# Designing a minibinder against a Knr4/Smi1-like protein

The target is a Knr4/Smi1-like domain-containing protein from a Bacteroidota bacterium.

Target sequence: MPEVDTPTLPPEYYRWLETARRFPMLNVWREGVLCSVKLSYLLEPQRGERDLFAHLERVRRFFPEGYLPLAYDVFGNLLLWDMREGAVYLHWQGTPPSRRIKVAPSLEDLCEKLYYRPIH

Starting binder: DAEFRRKLADFDRRFREAREVFEQEVAELRRNGTQEQVATDTRHYLENMASLQRQKDAFIAAYLQ

All structures and outcomes here are computed predictions, untested by experiment.

## The target's C-terminal tail and Phe75

Problem 1. The starting binder is the first template. Its Glu20, on helix 1, lies against target Ile119 and His120 and hydrogen-bonds to the latter's backbone. Is Glu20Gln worth synthesizing for tighter binding?

Solution. Probably not; predicted binding looks unchanged, so the template stays. Glutamine keeps only the Ile119 contact, suggesting that the hold on His120 matters little.

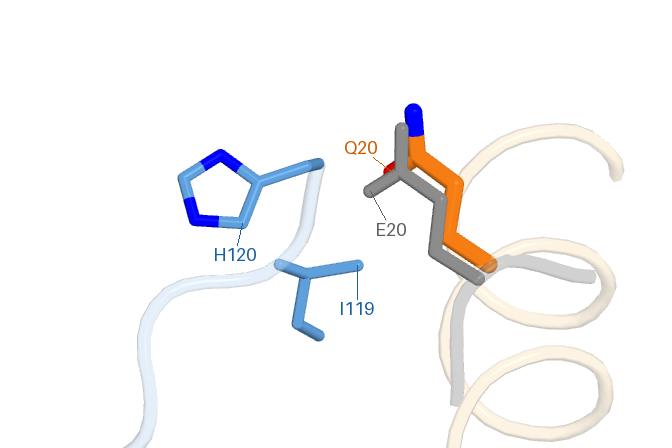
Glu20Gln is shown beside target Ile119 and His120, with the old side chain gray, the new one orange and target residues blue. These views use one predicted model apiece and draw its polar contacts as dashes; the description keeps to bonds found in a majority of the models.

Problem 2. Binder Glu17, on helix 1, rests on target Ile119. Does Glu17Lys reduce binding?

Solution. Yes, predicted binding falls, and the mutation is dropped. Lysine contacts target Lys38 and Val74 instead. Binder Arg13 loses its hydrogen bond to target Ser40, though binder Glu47 gains a salt bridge with target Arg30. Placing a positive charge beside Lys38 is a plausible cause.

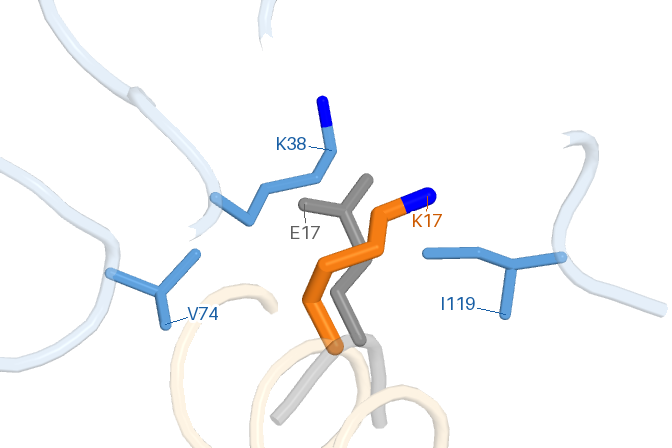
Glu17Lys is shown with target Lys38, Val74 and Ile119.

Problem 3. Binder Leu52, on helix 2, sits against target Phe75. How would Leu52Glu change the interaction?

Solution. It is predicted to weaken it, so leucine stays. Glutamate trades the ring contact for a hydrogen bond to target Gln93. Helix 1 gains other contacts, but binder Arg14 leaves target Val74, and binder Asp41 leaves target Val33. A carboxylate probably covers an aromatic ring less well than leucine does.

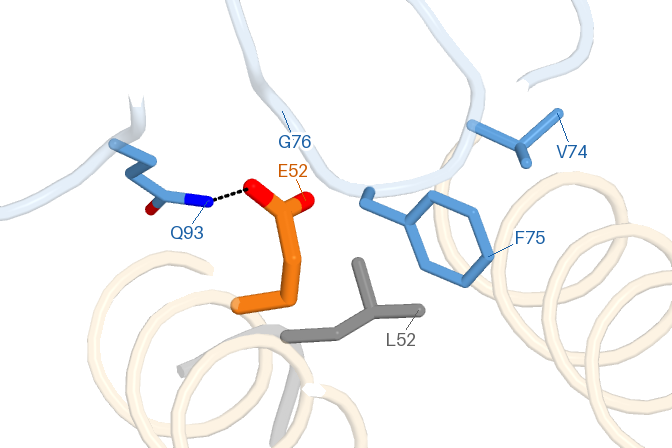
Leu52Glu is shown with target Phe75 and Gln93.

## The target's Val33 region and the start of binder helix 1

Problem 4. Binder Thr40, on helix 2, touches target Val33. The budget covers only variants that improve binding. Does Thr40Val qualify?

Solution. It doesn't; computed binding is flat. Valine touches the same residue, so the threonine hydroxyl seems dispensable.

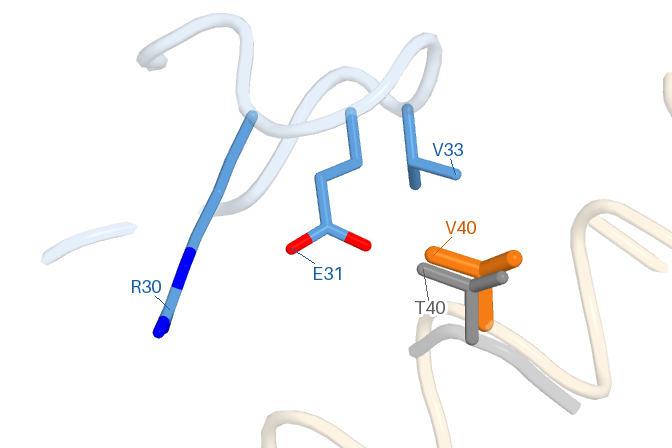
Thr40Val is shown with target Arg30, Glu31 and Val33.

Problem 5. Binder His44, on helix 2, lies against target Arg30 and Glu31. Is His44Leu better, worse or equivalent?

Solution. It is predicted to bind better and becomes the template. Leucine keeps the Arg30 contact alone. Binder Tyr45 now reaches target Phe75 and binder Asn48 hydrogen-bonds to target Asn77, while binder Gln24 comes off target Arg117. Leucine may suit the nonpolar stem of Arg30 and let helix 2 settle more favorably.

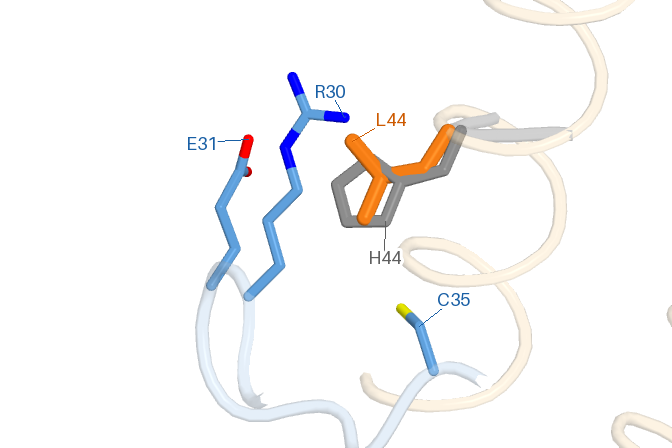
His44Leu is shown with target Arg30, Glu31 and Cys35.

Problem 6. Binder Arg6, early in helix 1, has no lasting target contact in this template. Would Arg6Asn hurt binding?

Solution. No real effect is predicted, and arginine stays. Asparagine finds no partner either. Binder Val21 slips off target Lys38 at no apparent cost.

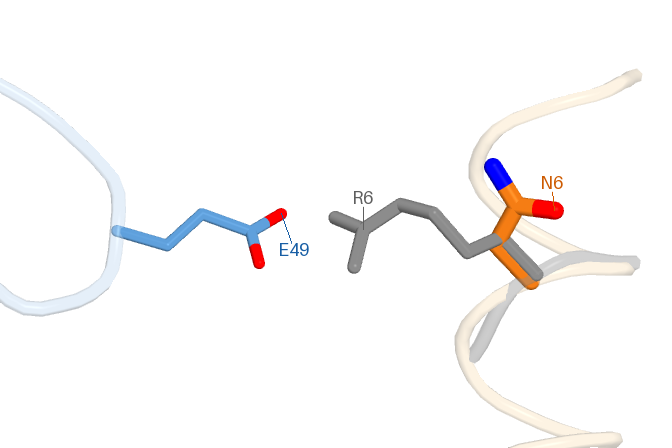
Arg6Asn is shown with target Glu49.

Problem 7. Binder Asp41, on helix 2, rests on target Val33. Is Asp41Trp worth synthesizing for tighter binding?

Solution. No, it is predicted to bind far worse. Tryptophan touches target Val33 and Cys35. Binder Glu25 loses Cys35 and its hydrogen bond to the backbone of target Ser36, turning to that serine's side chain and target Arg117. The bulky ring probably displaces Glu25 from a more useful position.

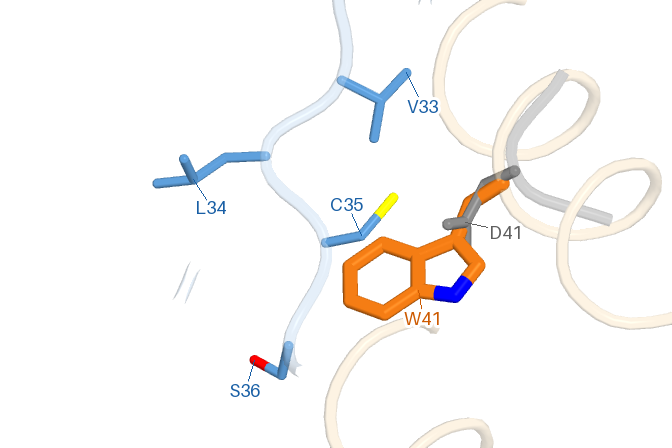
Asp41Trp is shown with target Val33, Cys35 and Ser36.

Problem 8. Binder Leu29, on helix 1, only grazes target Val33. Does Leu29Tyr reduce binding?

Solution. No, predicted binding holds, and the template is unchanged. Tyrosine leans on Val33 and hydrogen-bonds to the backbone of target Leu34. Binder Asp41 loses Val33, so gains and losses may cancel.

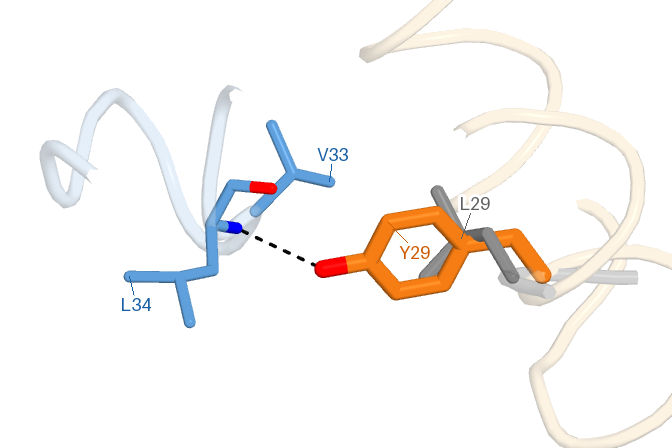
Leu29Tyr is shown with target Val33 and Leu34.

## Around the target's Val74–Phe75 loop

Problem 9. Binder Arg14, on helix 1, lies against target Val74 and hydrogen-bonds to its backbone. How would Arg14Leu change the interaction?

Solution. It is predicted to weaken it greatly, so arginine stays. Leucine touches target Tyr41 and Val74, but its side chain cannot hydrogen-bond. Binder Arg13, Tyr45 and Asn48 also lose their links to target Ser40, Phe75 and Asn77, respectively. Arginine's backbone bond may therefore help position both helices.

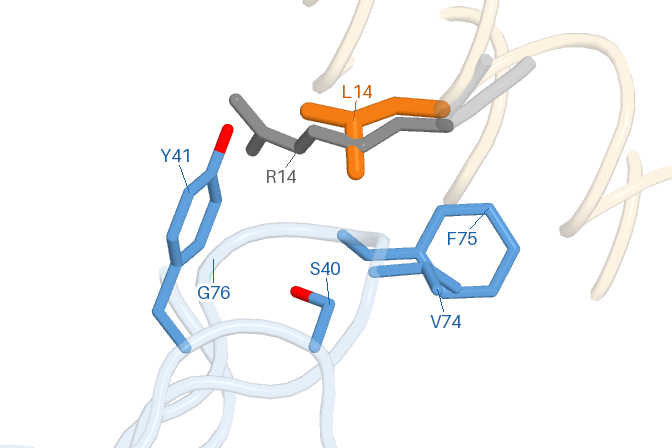
Arg14Leu is shown with target Ser40, Tyr41, Val74 and Phe75.

Problem 10. Binder Ala18, on helix 1, contacts target Phe75. Does Ala18Gly qualify for a budget reserved for improvements?

Solution. It qualifies; predicted binding goes up, and it joins His44Leu in the template. Glycine only brushes target Val74 and Phe75, and no new contact explains the gain. Although glycine usually destabilizes helices, removing the methyl group may ease crowding against this loop.

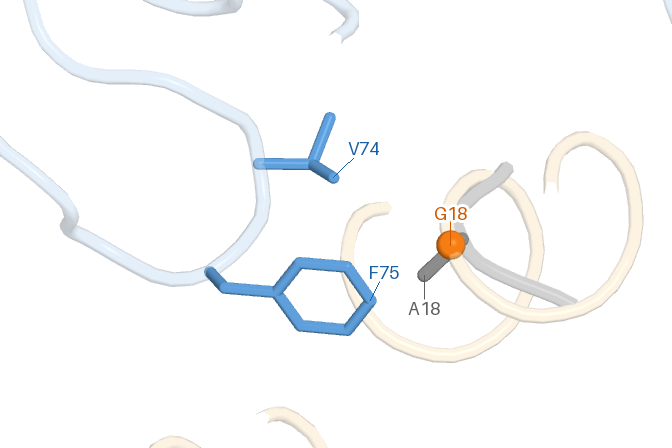
Ala18Gly is shown with target Val74 and Phe75.

Problem 11. Binder Asn48, on helix 2, touches target Phe75 and hydrogen-bonds to target Asn77. Is Asn48Ser better, worse or equivalent?

Solution. It is predicted to be equivalent and is not kept. Serine retains the ring contact without the hydrogen bond, which suggests that this bond contributes little by itself.

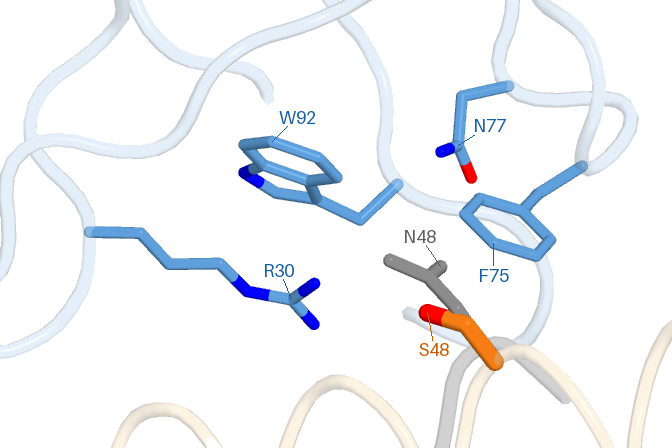
Asn48Ser is shown with target Phe75 and Asn77.

Problem 12. Binder Glu47, on helix 2, makes only glancing contact with target Arg30. Would Glu47Pro hurt binding?

Solution. No real effect is expected, and glutamate stays. Proline has no stable target contact, while several helix 1 contacts shift. Proline tends to disrupt helices, and the contacts do not explain why it is tolerated here.

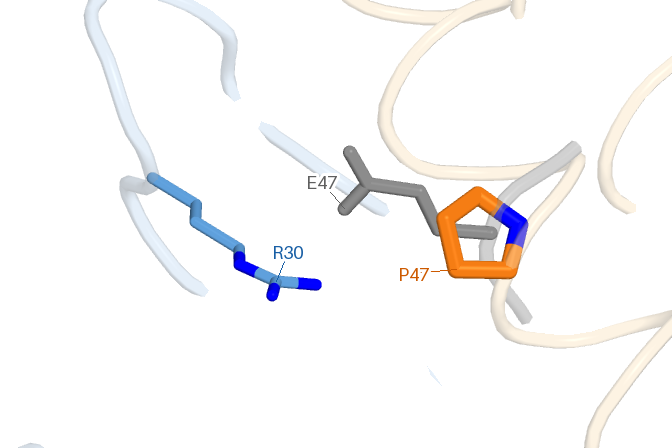
Glu47Pro is shown with target Arg30.

## The target's tail, Arg117 to His120

Problem 13. Binder Gln24, on helix 1, hydrogen-bonds to the backbone of target Pro118. Is Gln24Glu worth synthesizing for tighter binding?

Solution. Probably not; modelled binding looks unchanged. Glutamate gives up that bond and rests against the oppositely charged target Arg117, perhaps an even trade.

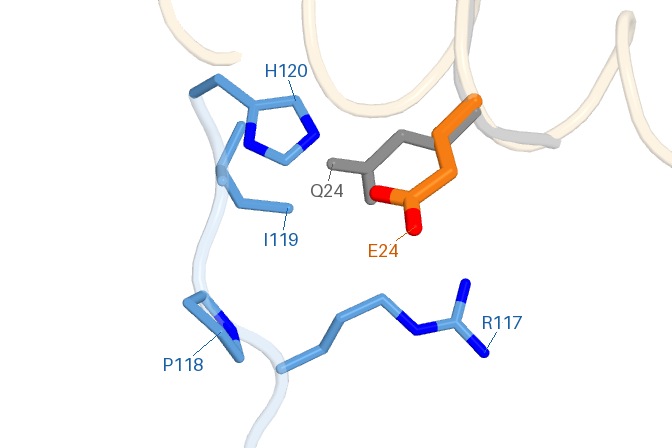
Gln24Glu is shown with target Arg117 and Pro118.

Problem 14. Binder Glu28, on helix 1, forms a salt bridge with target Arg117. Does Glu28Arg reduce binding?

Solution. No, computed binding holds, and the template stays. The new arginine hydrogen-bonds to the backbone of target Leu34, while binder Gln24 bonds to Arg117. These may make up for the lost bridge.

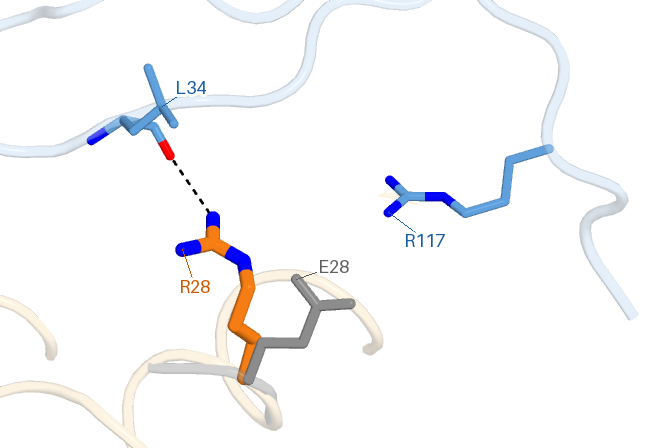
Glu28Arg is shown with target Leu34 and Arg117.

Problem 15. Binder Glu20 still lies against target Ile119 and His120. How would Glu20Ala change the interaction?

Solution. No change is predicted, so glutamate stays. Alanine scarcely reaches either residue, again suggesting that this position contributes little.

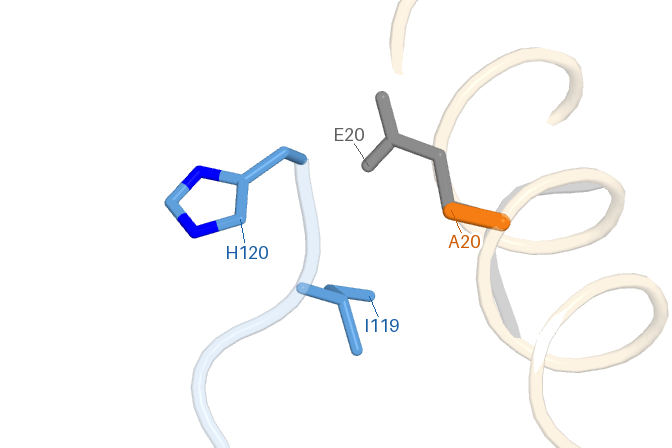
Glu20Ala is shown with target Ile119 and His120.

## The middle of the binder helices

Problem 16. Binder Met49, on helix 2, rests on target Phe75. With funds only for improved binders, does Met49Asn qualify?

Solution. It doesn't; predicted binding is flat. Asparagine only skims the ring. Binder Val21 loses target Met25 and Ile119, while binder Gln24 gains a hydrogen bond to target Arg117. Methionine seems to be a minor partner of Phe75.

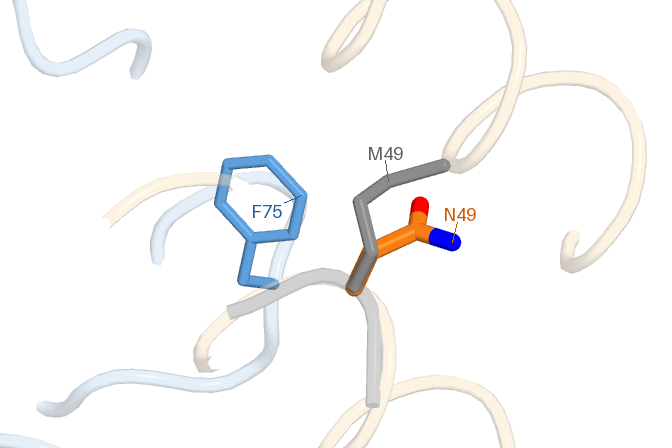
Met49Asn is shown with target Phe75.

Problem 17. Binder Gly18, on helix 1, lightly touches target Val74 and Phe75. Is Gly18Ile better, worse or equivalent?

Solution. It is predicted to be a far worse binder, so glycine stays. Isoleucine presses on both residues, but binder Tyr45 loses Phe75 and binder Asn48 loses its bond to target Asn77. Binder Arg13 also approaches the like-charged target Lys38. The branched side chain probably wedges the surfaces apart, consistent with glycine outdoing alanine.

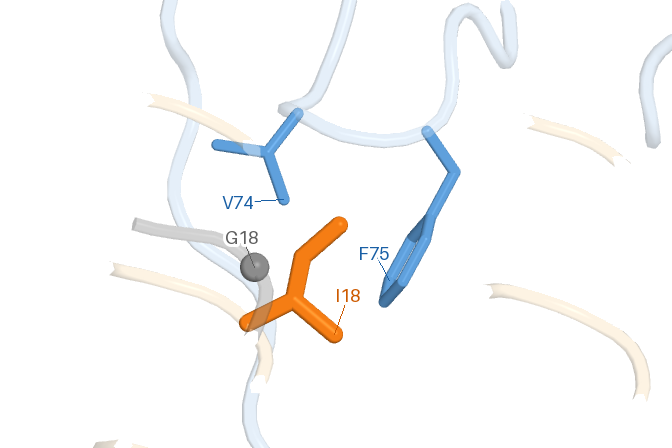
Gly18Ile is shown with target Val74 and Phe75.

Problem 18. This round repeats Glu20Gln on the current template, where binder Glu20 contacts target Ile119 and His120. Would it hurt binding now?

Solution. No real effect is predicted, and it is not kept. As in the first round, glutamine retains only Ile119, so the negative charge appears unnecessary.

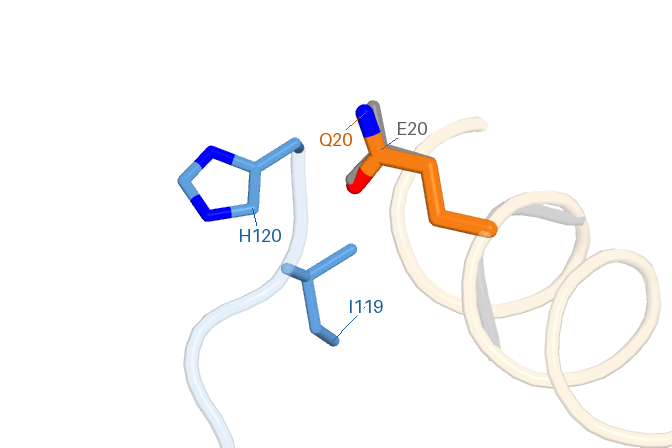
Glu20Gln is shown with target Ile119 and His120.

Problem 19. Binder Met49 sits against target Phe75. Is Met49Leu worth synthesizing for tighter binding?

Solution. Probably not; computed binding looks unchanged. Leucine just grazes the ring, and binder Val21 loses target Ile119. Polar and nonpolar replacements fare alike, so close packing here seems optional.

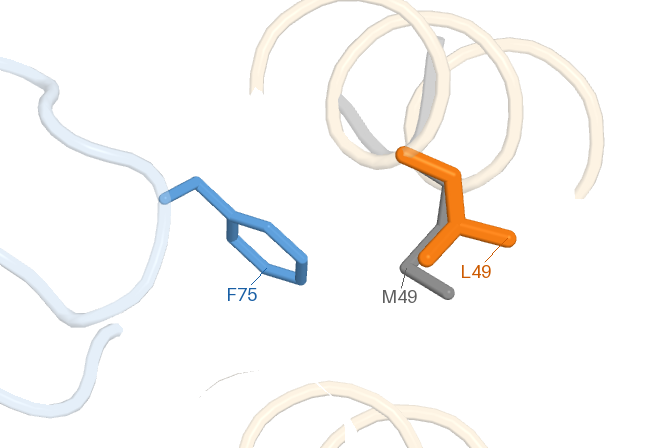
Met49Leu is shown with target Phe75.

## The whole interface

The best design carries His44Leu and Ala18Gly and is predicted to bind far better than the starting binder, with a confidently modelled interface.

Final binder: DAEFRRKLADFDRRFREGREVFEQEVAELRRNGTQEQVATDTRLYLENMASLQRQKDAFIAAYLQ

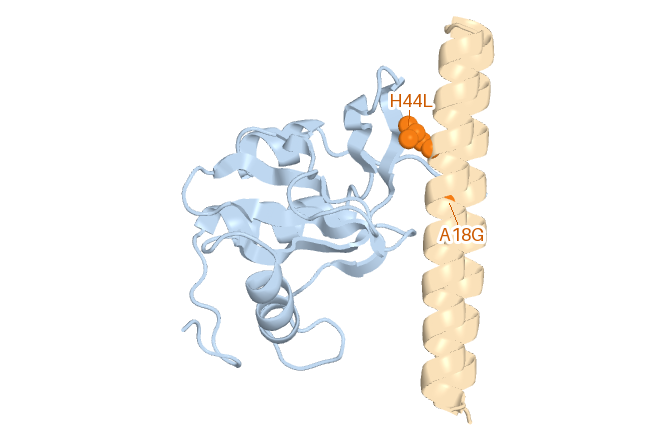
The final complex is shown with the target pale blue, the binder pale orange and the side chains that differ from the start as orange spheres.

The predictions favor a close fit around the target's Val74–Phe75 loop. On the binder, that means arginine at 14 to reach the loop's backbone, glycine at 18 to leave room, and nonpolar leucine at 52 against the ring. They also favor leucine over histidine at binder position 44, beside target Arg30. Binder Tyr45 on target Phe75 and binder Glu25 on the backbone of target Ser36 look worth preserving, though neither is mutated directly.

Binder positions 6, 20, 24, 28, 29, 40, 47, 48 and 49 tolerate the replacements tried, without predicted gain. The predictions disfavor lysine at binder position 17, where glutamate pairs with target Lys38 in the final design, and glutamate at 52. Above all, they argue against tryptophan at 41, a bulky side chain at 18, and trading the hydrogen-bonding arginine at 14 for leucine.